# Minibinder substitutions against an Anaerofustis DUF4180 domain-containing protein

Target sequence: MKIYNINKNNKDISVIESEDILINDVNSGLDFAMEVSNMTGINNIIVNKEAVDDVLFDLKNKILGELLQKYINYNIKFAVIGDFSKFKSKALNDFIYEINNGRDFFFVEDIDTAVEKMTSNL

Starting minibinder, 93 residues: DELRINFTFRDPDGNIITVTIVFNDKTGTVITHVDNLRKLSRGTRQLLQEIQRAAAKIAQAAAHDPELIEEAMEERIKALFADFPFSLRFARS

In silico complex, binder last:
């Protein structure tokens, strides 16, 4: 697991890169964000998609929705970088489209896009 | 154009810790990396958070001028780590 921090436009982001699964349910997802916040003092978090179990991207199990609601409650901004084009679910693609137009959560292909979205004032 | 700072210190537990800070004037970014951050004490992590915060403020105040950043960062690191042996290296690319 590799951690580095980025500052841009007076906003801090913590980037976590892991070859191992770090998030596979609501509790592990919350523990992950709390650990990052405790280590770095930063609540704006980017993680690689390989660290997130594919089970979260099956919206029927409601894990992702519940986790993101808890992230809202704890004032956590969260981005996942990776290739989402392999998922054929219309529900997932619609969900990603909607959240990417928000302010809190971004599922995008690369680190530069994630940083730009998280450090924009709008 | 990047300015890279590596500073190395010994923590109270005897661990040798290297911090890398990279300032990029084209993207307006400051990137900070510390190996094995998870294993560091809360006090050491708090010192590193103070360095990270200072780096961001110094970069902005200096308008990413590398000579001004080098001078200010050296002064700030010396102040925060006054009681610790450390070494400090700068590189530009």
């Amino acid at each position: 697991m590799k951690i580095y921090n980025i500052n841009k436009n007076n906003k801090d982001i913590s980037v976590i890169e892991s070859e191992d699964i770090l998030i596979n349910d609501v509790n592990s997802g919350l523990d992950f964000a709390m650990e990052v916040s405790n280590m770095t003092g930063i609540n704006n978090i980017i993680v690689n998609k390989e660290a997130v179990d594919d089970v979260l991207f099956d919206l029927k199990n409601k894990i992702l929705g519940e986790l993101l609601q808890k992230y809202i409650n704890y004032n956590i901004k969260f981005a996942v970088i990776g290739d989402f084009s392999k998922f054929k679910s219309k529900a997932l693609n619609d969900f990603i489209y909607e959240i990417n137009n928000g302010r809190d959560f971004f599922f995008v292909e690369d680190i530069d896009t994630a940083v730009e979205k998280m450090t924009s004032n709008l | 154009d990047e300015l890279r700072i590596n500073f190395t210190f010994r923590d109270p537990d005897g661990n040798i810790i290297t911090v890398t800070i990279v300032f990029n004037d084209k993207t307006g970014t400051v990137i900070t990396h510390v190996d094995n951050l998870r294993k560091l004490s809360r006090g050491t992590r708090q010192l590193l958070q103070e360095i990270q915060r200072a780096a961001a403020k110094i970069a902005q105040a200096a308008a990413h001028d590398p000579e001004l950043i080098e001078e200010a960062m050296e002064e700030r690191i010396k102040a925060l780590f006054a009681d610790f042996p450390f070494s400090l290296r700068f590189a530009r690319s």

The site combines the target's N-terminal strand region, from M1 to D12, with the end of a helix and the following loop, from E35 to I42. The binder's third strand pairs with target N5 and N7 through backbone hydrogen bonds, while a binder loop and the first helix meet target M39.

All structures and outcomes here are computed from models of the interface, not measured. Each mutant is built from and compared with the parent, the best design at that point.

## R to Y at position 38, R to T at position 42, R to M at position 45

In the binder's loop, R38 packs against target M1 and M39 and forms a salt bridge with E35. In its first helix, R42 grazes target N38, and R45 rests on target M39. Predicted binding by this mutant trails far behind that of the parent.

Y38 and T42 make no steady contact, although M45 still meets target M39. Binder H33 and L37 also lose their packing on target K2 and M39, respectively. Removing three positive charges may loosen this end of the interface, but no single substitution can be blamed.

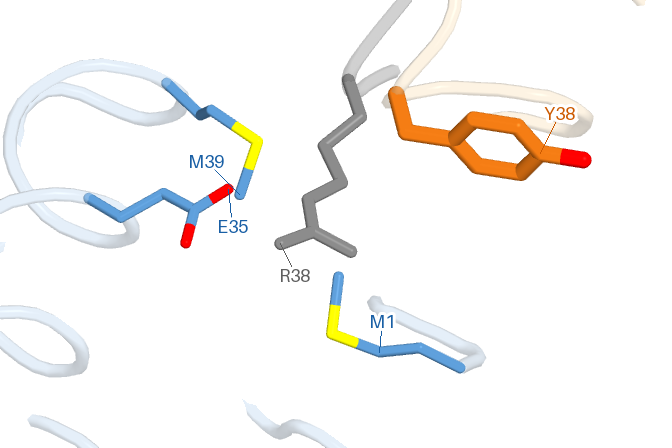
R to Y at position 38 near target M1, E35 and M39, with the old side chain gray, the new one orange and target residues blue. Here and below, any dashes link polar atoms that lie close in one sampled model; only those that persist from model to model count as bonds in the text.

## K to E at position 26, T to Q at position 32, Q to F at position 52

Binder K26 lies in a loop without steady target contact. T32, in the third strand, pairs with the backbone of target N5, and Q52, in the first helix, packs against and hydrogen bonds to the same residue. In this mutant the modelled interaction is strengthened, and it becomes the parent.

F52 gives up the hydrogen bond but spreads across target N5, I6, N7 and D12. Q32 keeps the backbone pairing, E26 stays out of contact, and binder L37 slips off target M39. The ring's broader coverage is the likeliest benefit, though it is not tested alone.

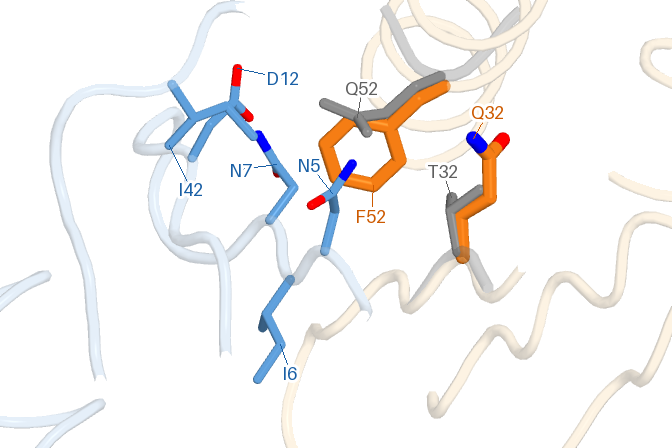
Q to F at position 52 and T to Q at position 32, with target N5, I6, N7, D12 and I42.

## L to E at position 37, R to A at position 38, Q to E at position 60

Binder loop residue L37 brushes target I3, M39 and T40, while its neighbor R38 engages target M1, M39 and E35. Q60, in the first helix, lightly touches target N10. Predicted binding with these substitutions worsens.

E37 packs against target I3, A38 loses contact, and E60 still only skims target N10. The lost arginine contacts and a carboxylate beside a hydrophobic side chain may both contribute.

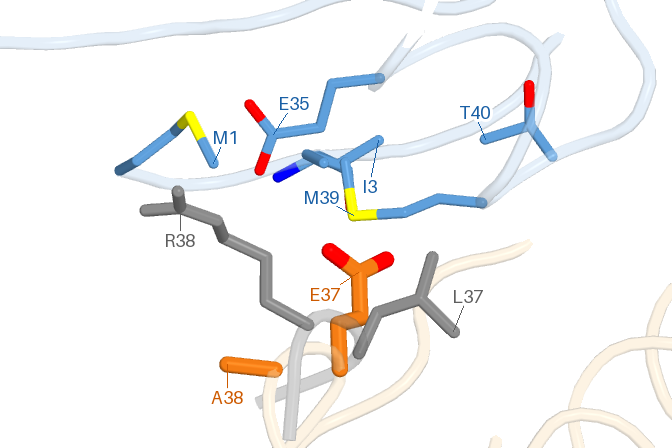
R to A at position 38 and L to E at position 37, with target M1, I3, E35, M39 and T40.

## R to H at position 45

R45 reaches from the binder's first helix to target M39. The histidine mutant is expected to bind more avidly than the parent, and it is carried forward.

H45 still packs against target M39, and now binder L37 and Q49 do too. Q49 also gains a hydrogen bond to the backbone of target N38. A compact ring in place of a long, flexible side chain probably lets these neighbors settle around the end of the target helix.

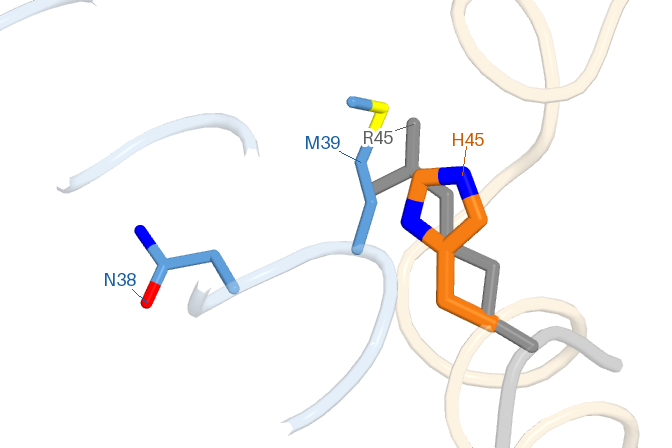
R to H at position 45, with target N38 and M39.

## T to E at position 29

T29, in the binder's third strand, lies against target K8. The prediction for this mutant is that it binds the target worse.

E29 only grazes target I6, N7 and K8, forming no salt bridge despite the nearby lysine. Threonine is β-branched and suits strands, so glutamate may sacrifice both packing and strand preference without compensation here.

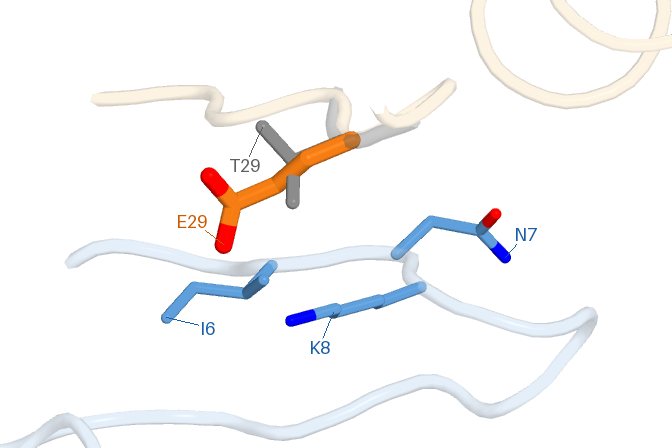
T to E at position 29, with target I6, N7 and K8.

## T to K at position 27, T to E at position 29, Q to K at position 46

Binder loop residue T27 brushes target K8, T29 packs against that lysine, and Q46 in the first helix has no steady contact. The computed effect on binding is neutral, and the parent is kept.

K27 forms a salt bridge with target D112. This time E29 packs against target I6 and K8 and pairs with the lysine's charge, while binder Q49 loses its packing on target M39. The two added lysines together appear to offset the cost of E29, without a net gain.

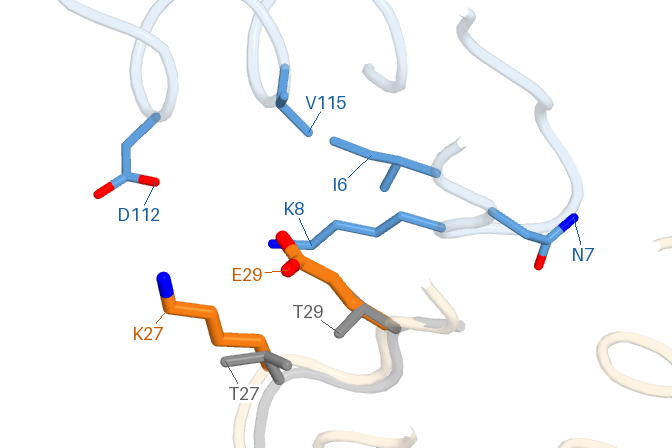
T to E at position 29 and T to K at position 27, with target I6, N7, K8, D112 and V115.

## L to Y at position 37, R to A at position 38, Q to R at position 60

In the parent, L37 packs against target I3 and M39, R38 engages target M1, M39 and E35, and Q60 hydrogen bonds to target N10. Predicted binding by the mutant resembles that of the parent, which stays in place.

Y37 covers target I3, M39 and T40 and hydrogen bonds to the M39 backbone. A38 retains only target M39, R60 skims target N10, and binder Q49 stops packing on target M39. Gains and losses may cancel, and the salt bridge to target E35 seems dispensable in this setting.

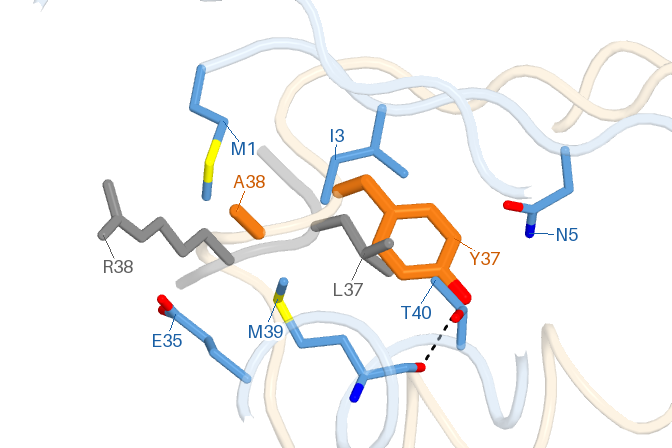
L to Y at position 37 and R to A at position 38, with target M1, I3, N5, E35, M39 and T40.

## Q to Y at position 49

Q49, in the binder's first helix, hydrogen bonds to the backbone of target N38 and M39 and packs against M39 and T40. In this mutant the modelled interaction is greatly weakened.

Y49 loses all of those contacts and rests on target I42 instead. The end of a helix exposes backbone carbonyls, which a glutamine amide can satisfy. A bulky, rigid tyrosine probably cannot reach them in the same way.

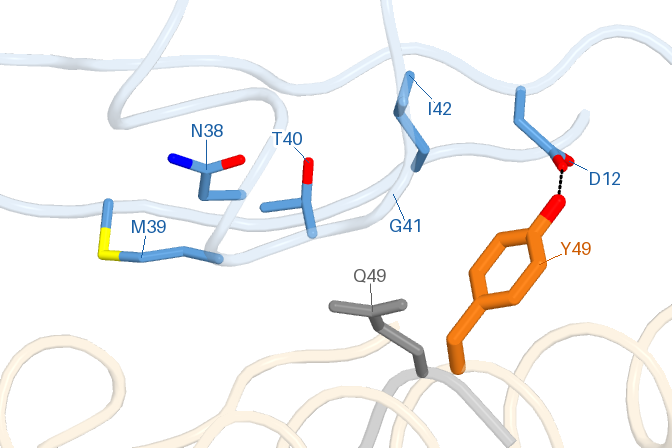
Q to Y at position 49, with target D12, N38, M39, T40, G41 and I42.

## L to Y at position 37

Binder L37 sits against the hydrophobic pair of target I3 and M39. Predicted binding with tyrosine holds, and the parent is unchanged.

Y37 keeps both contacts and adds packing on target T40 and a hydrogen bond to the backbone of target M39. The cost of burying a hydroxyl may offset these additions. The earlier Y37 mutant carrying A38 and R60 fares similarly, suggesting that those two together have little net effect beside this tyrosine.

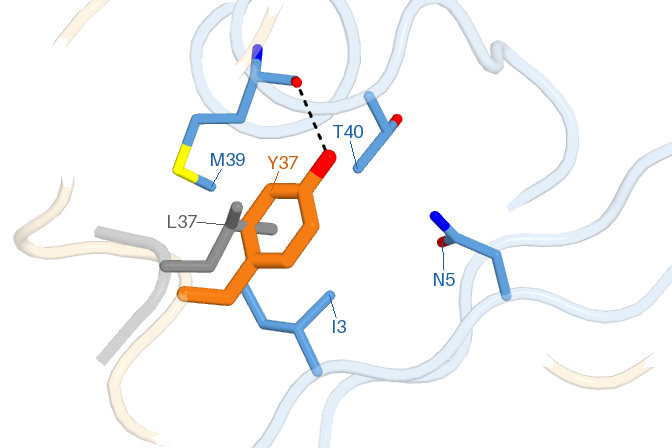
L to Y at position 37, with target I3, N5, M39 and T40.

## T to G at position 18, E to A at position 70, F to S at position 84

T18 lies in the binder's second strand, E70 in its second helix and F84 in a loop, all without steady target contact. The computed effect on binding is unfavorable.

The new residues make no steady contact either, so contacts do not explain the result. Glycine in a strand or the loss of a large hydrophobic side chain could unsettle the binder's fold.

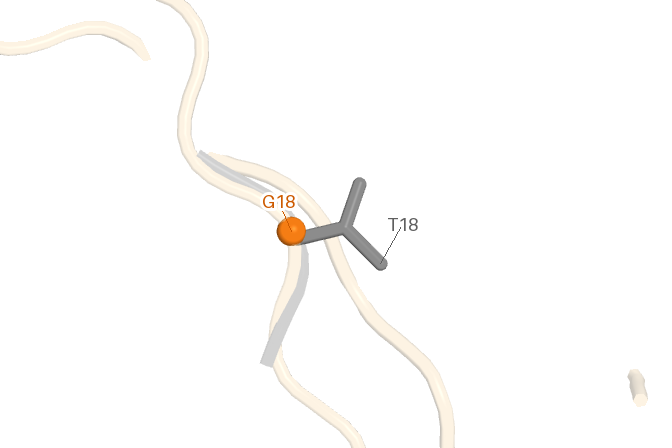
T to G at position 18, with no target residue close enough to draw.

## T to N at position 29, Q to L at position 32, R to V at position 53

Binder T29 packs against target K8, Q32 pairs with the backbone of target N5, and R53 in the first helix grazes target G41. Predicted binding by this mutant falls far short of the parent's.

The mutant cannot be placed reliably on the target, so its contacts are unknown. Two substitutions alter the pairing strand and the third removes a positive charge, and any of them could matter.

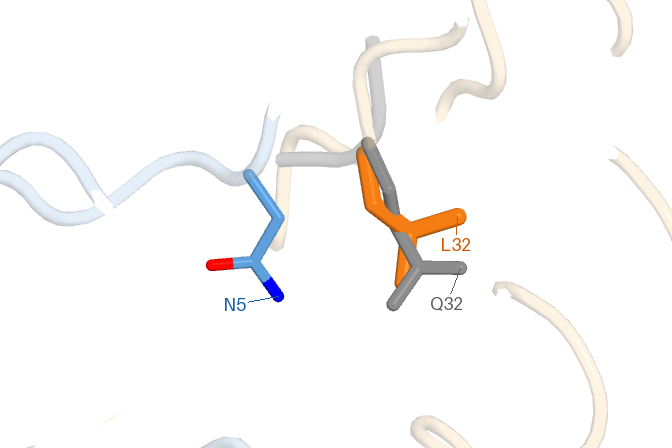
Q to L at position 32 near target N5, with the mutant laid onto the parent's pose.

## V to I at position 22

V22, in the binder's second strand, makes no steady target contact. The mutant is expected to bind much as the parent does, and it is not adopted.

I22 also stays off the interface. Both residues are hydrophobic and β-branched, so the strand probably changes little.

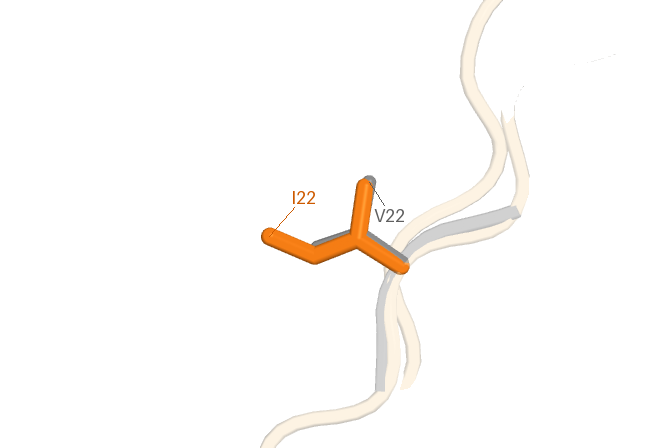
V to I at position 22, with no target residue in drawing range.

## L to A at position 68

L68 belongs to the binder's second helix and has no lasting contact with the target. The prediction is that this mutant binds about the same, so the parent stands.

A68 likewise makes no contact, which probably explains why trimming this side chain is tolerated.

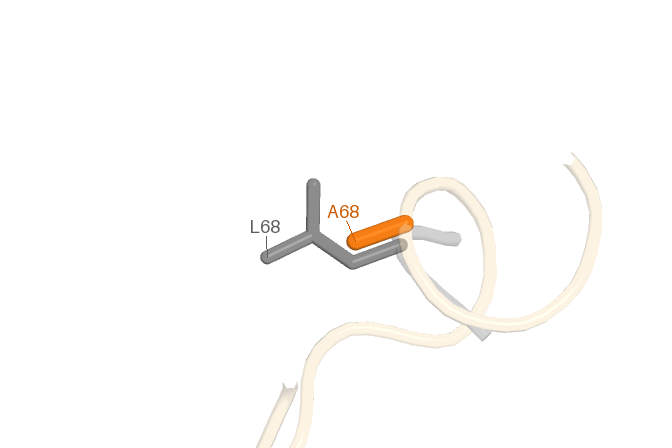
L to A at position 68, with no target residue near enough to show.

## Q to E at position 32

Binder Q32 contacts target N5 through a hydrogen bond between their backbones. In this mutant the modelled interaction is sharply weakened.

E32 keeps that bond, but other contacts shift. Binder I31 loses target I6, and Q49 trades its bonds to the target N38 and M39 backbone for one to T40. Binder H45 gains a bond to the backbone of target M39. Glutamate nearly matches glutamine in shape, and neutral threonine also supports the pairing, so the negative charge is the likely problem.

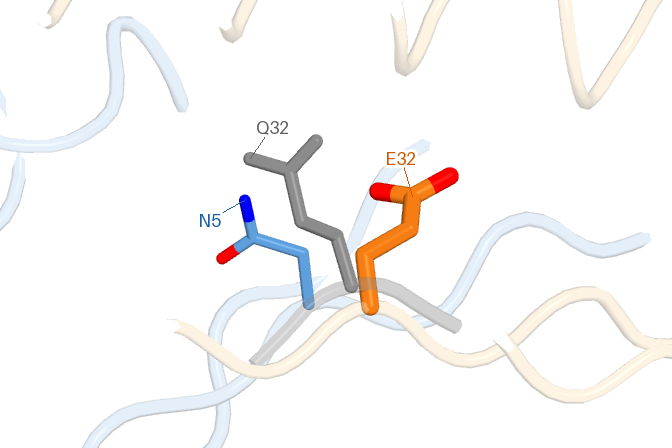
Q to E at position 32, with target N5.

## R to Q at position 53

Binder R53 makes only glancing contact with target G41. Predicted binding with glutamine worsens greatly.

Q53 has no steady contact, and binder Q49 loses its packing on target M39. These small changes hardly explain so large a drop. Longer-range attraction between the arginine and acidic target residues, such as D12, is one possibility.

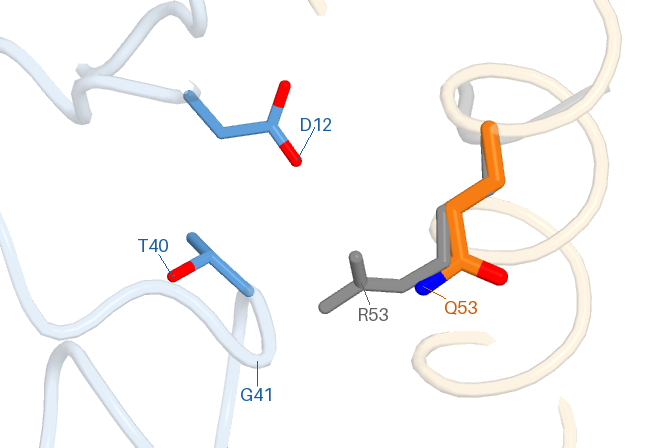
R to Q at position 53, with target D12, T40 and G41.

## I to V at position 31, R to Y at position 38, R to K at position 53

I31, in the binder's third strand, packs against target Y4 and I6. Binder R38 engages target M1, M39 and E35, and R53 brushes target G41. The mutant is expected to bind about as well as the parent, which is retained.

V31 keeps both strand contacts, Y38 touches only target M1, and K53 has no steady contact. Binder L37 loses target M39. That lysine is tolerated here, unlike glutamine alone, supports a role for positive charge at position 53, although the other substitutions blur the comparison.

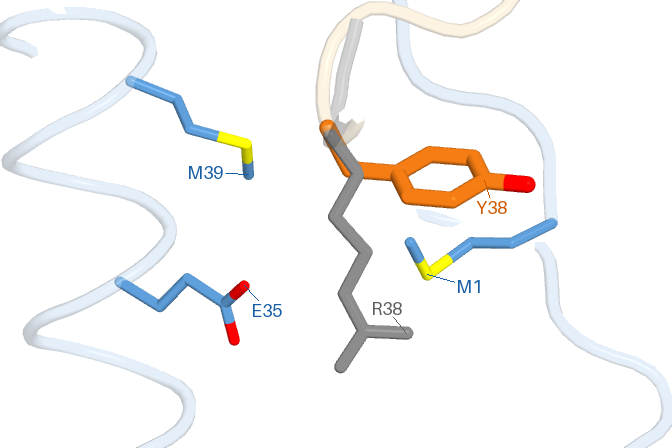
R to Y at position 38, with target M1, E35 and M39.

## The final design and what the predictions favor

Best design overall: DELRINFTFRDPDGNIITVTIVFNDETGTVIQHVDNLRKLSRGTHQLLQEIFRAAAKIAQAAAHDPELIEEAMEERIKALFADFPFSLRFARS

It carries K to E at position 26, T to Q at position 32, R to H at position 45 and Q to F at position 52. It is predicted to bind far better than the starting design, with a confidently modelled interface.

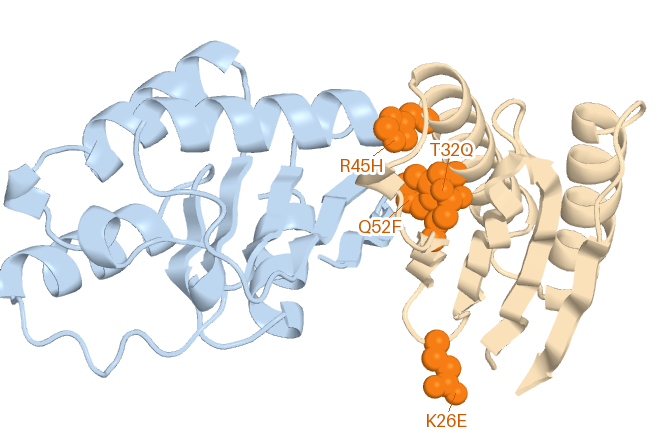
The final complex, with the target pale blue, the binder pale orange and side chains that differ from the start as orange spheres.

Along the target's strand, the predictions favor backbone pairing through binder V30 and a neutral residue at position 32, with threonine at 29 and a β-branched hydrophobic residue at 31. An aromatic ring at binder position 52 appears to suit the surface formed by target N5, I6, N7, D12 and I42.

Around target M39, they favor a binder with a compact histidine at position 45, glutamine at 49 to bond with the backbone, and leucine or tyrosine at 37. A positive charge at 53 seems valuable despite minimal contact, whereas binder R38 is replaceable in some combinations.

The changes to avoid, on these predictions, are glutamate at 32, glutamate alone at 29, tyrosine at 49, loss of the charge at 53, and stripping the arginines at 38, 42 and 45 together. Extra salt bridges or hydrogen bonds do not necessarily improve predicted binding.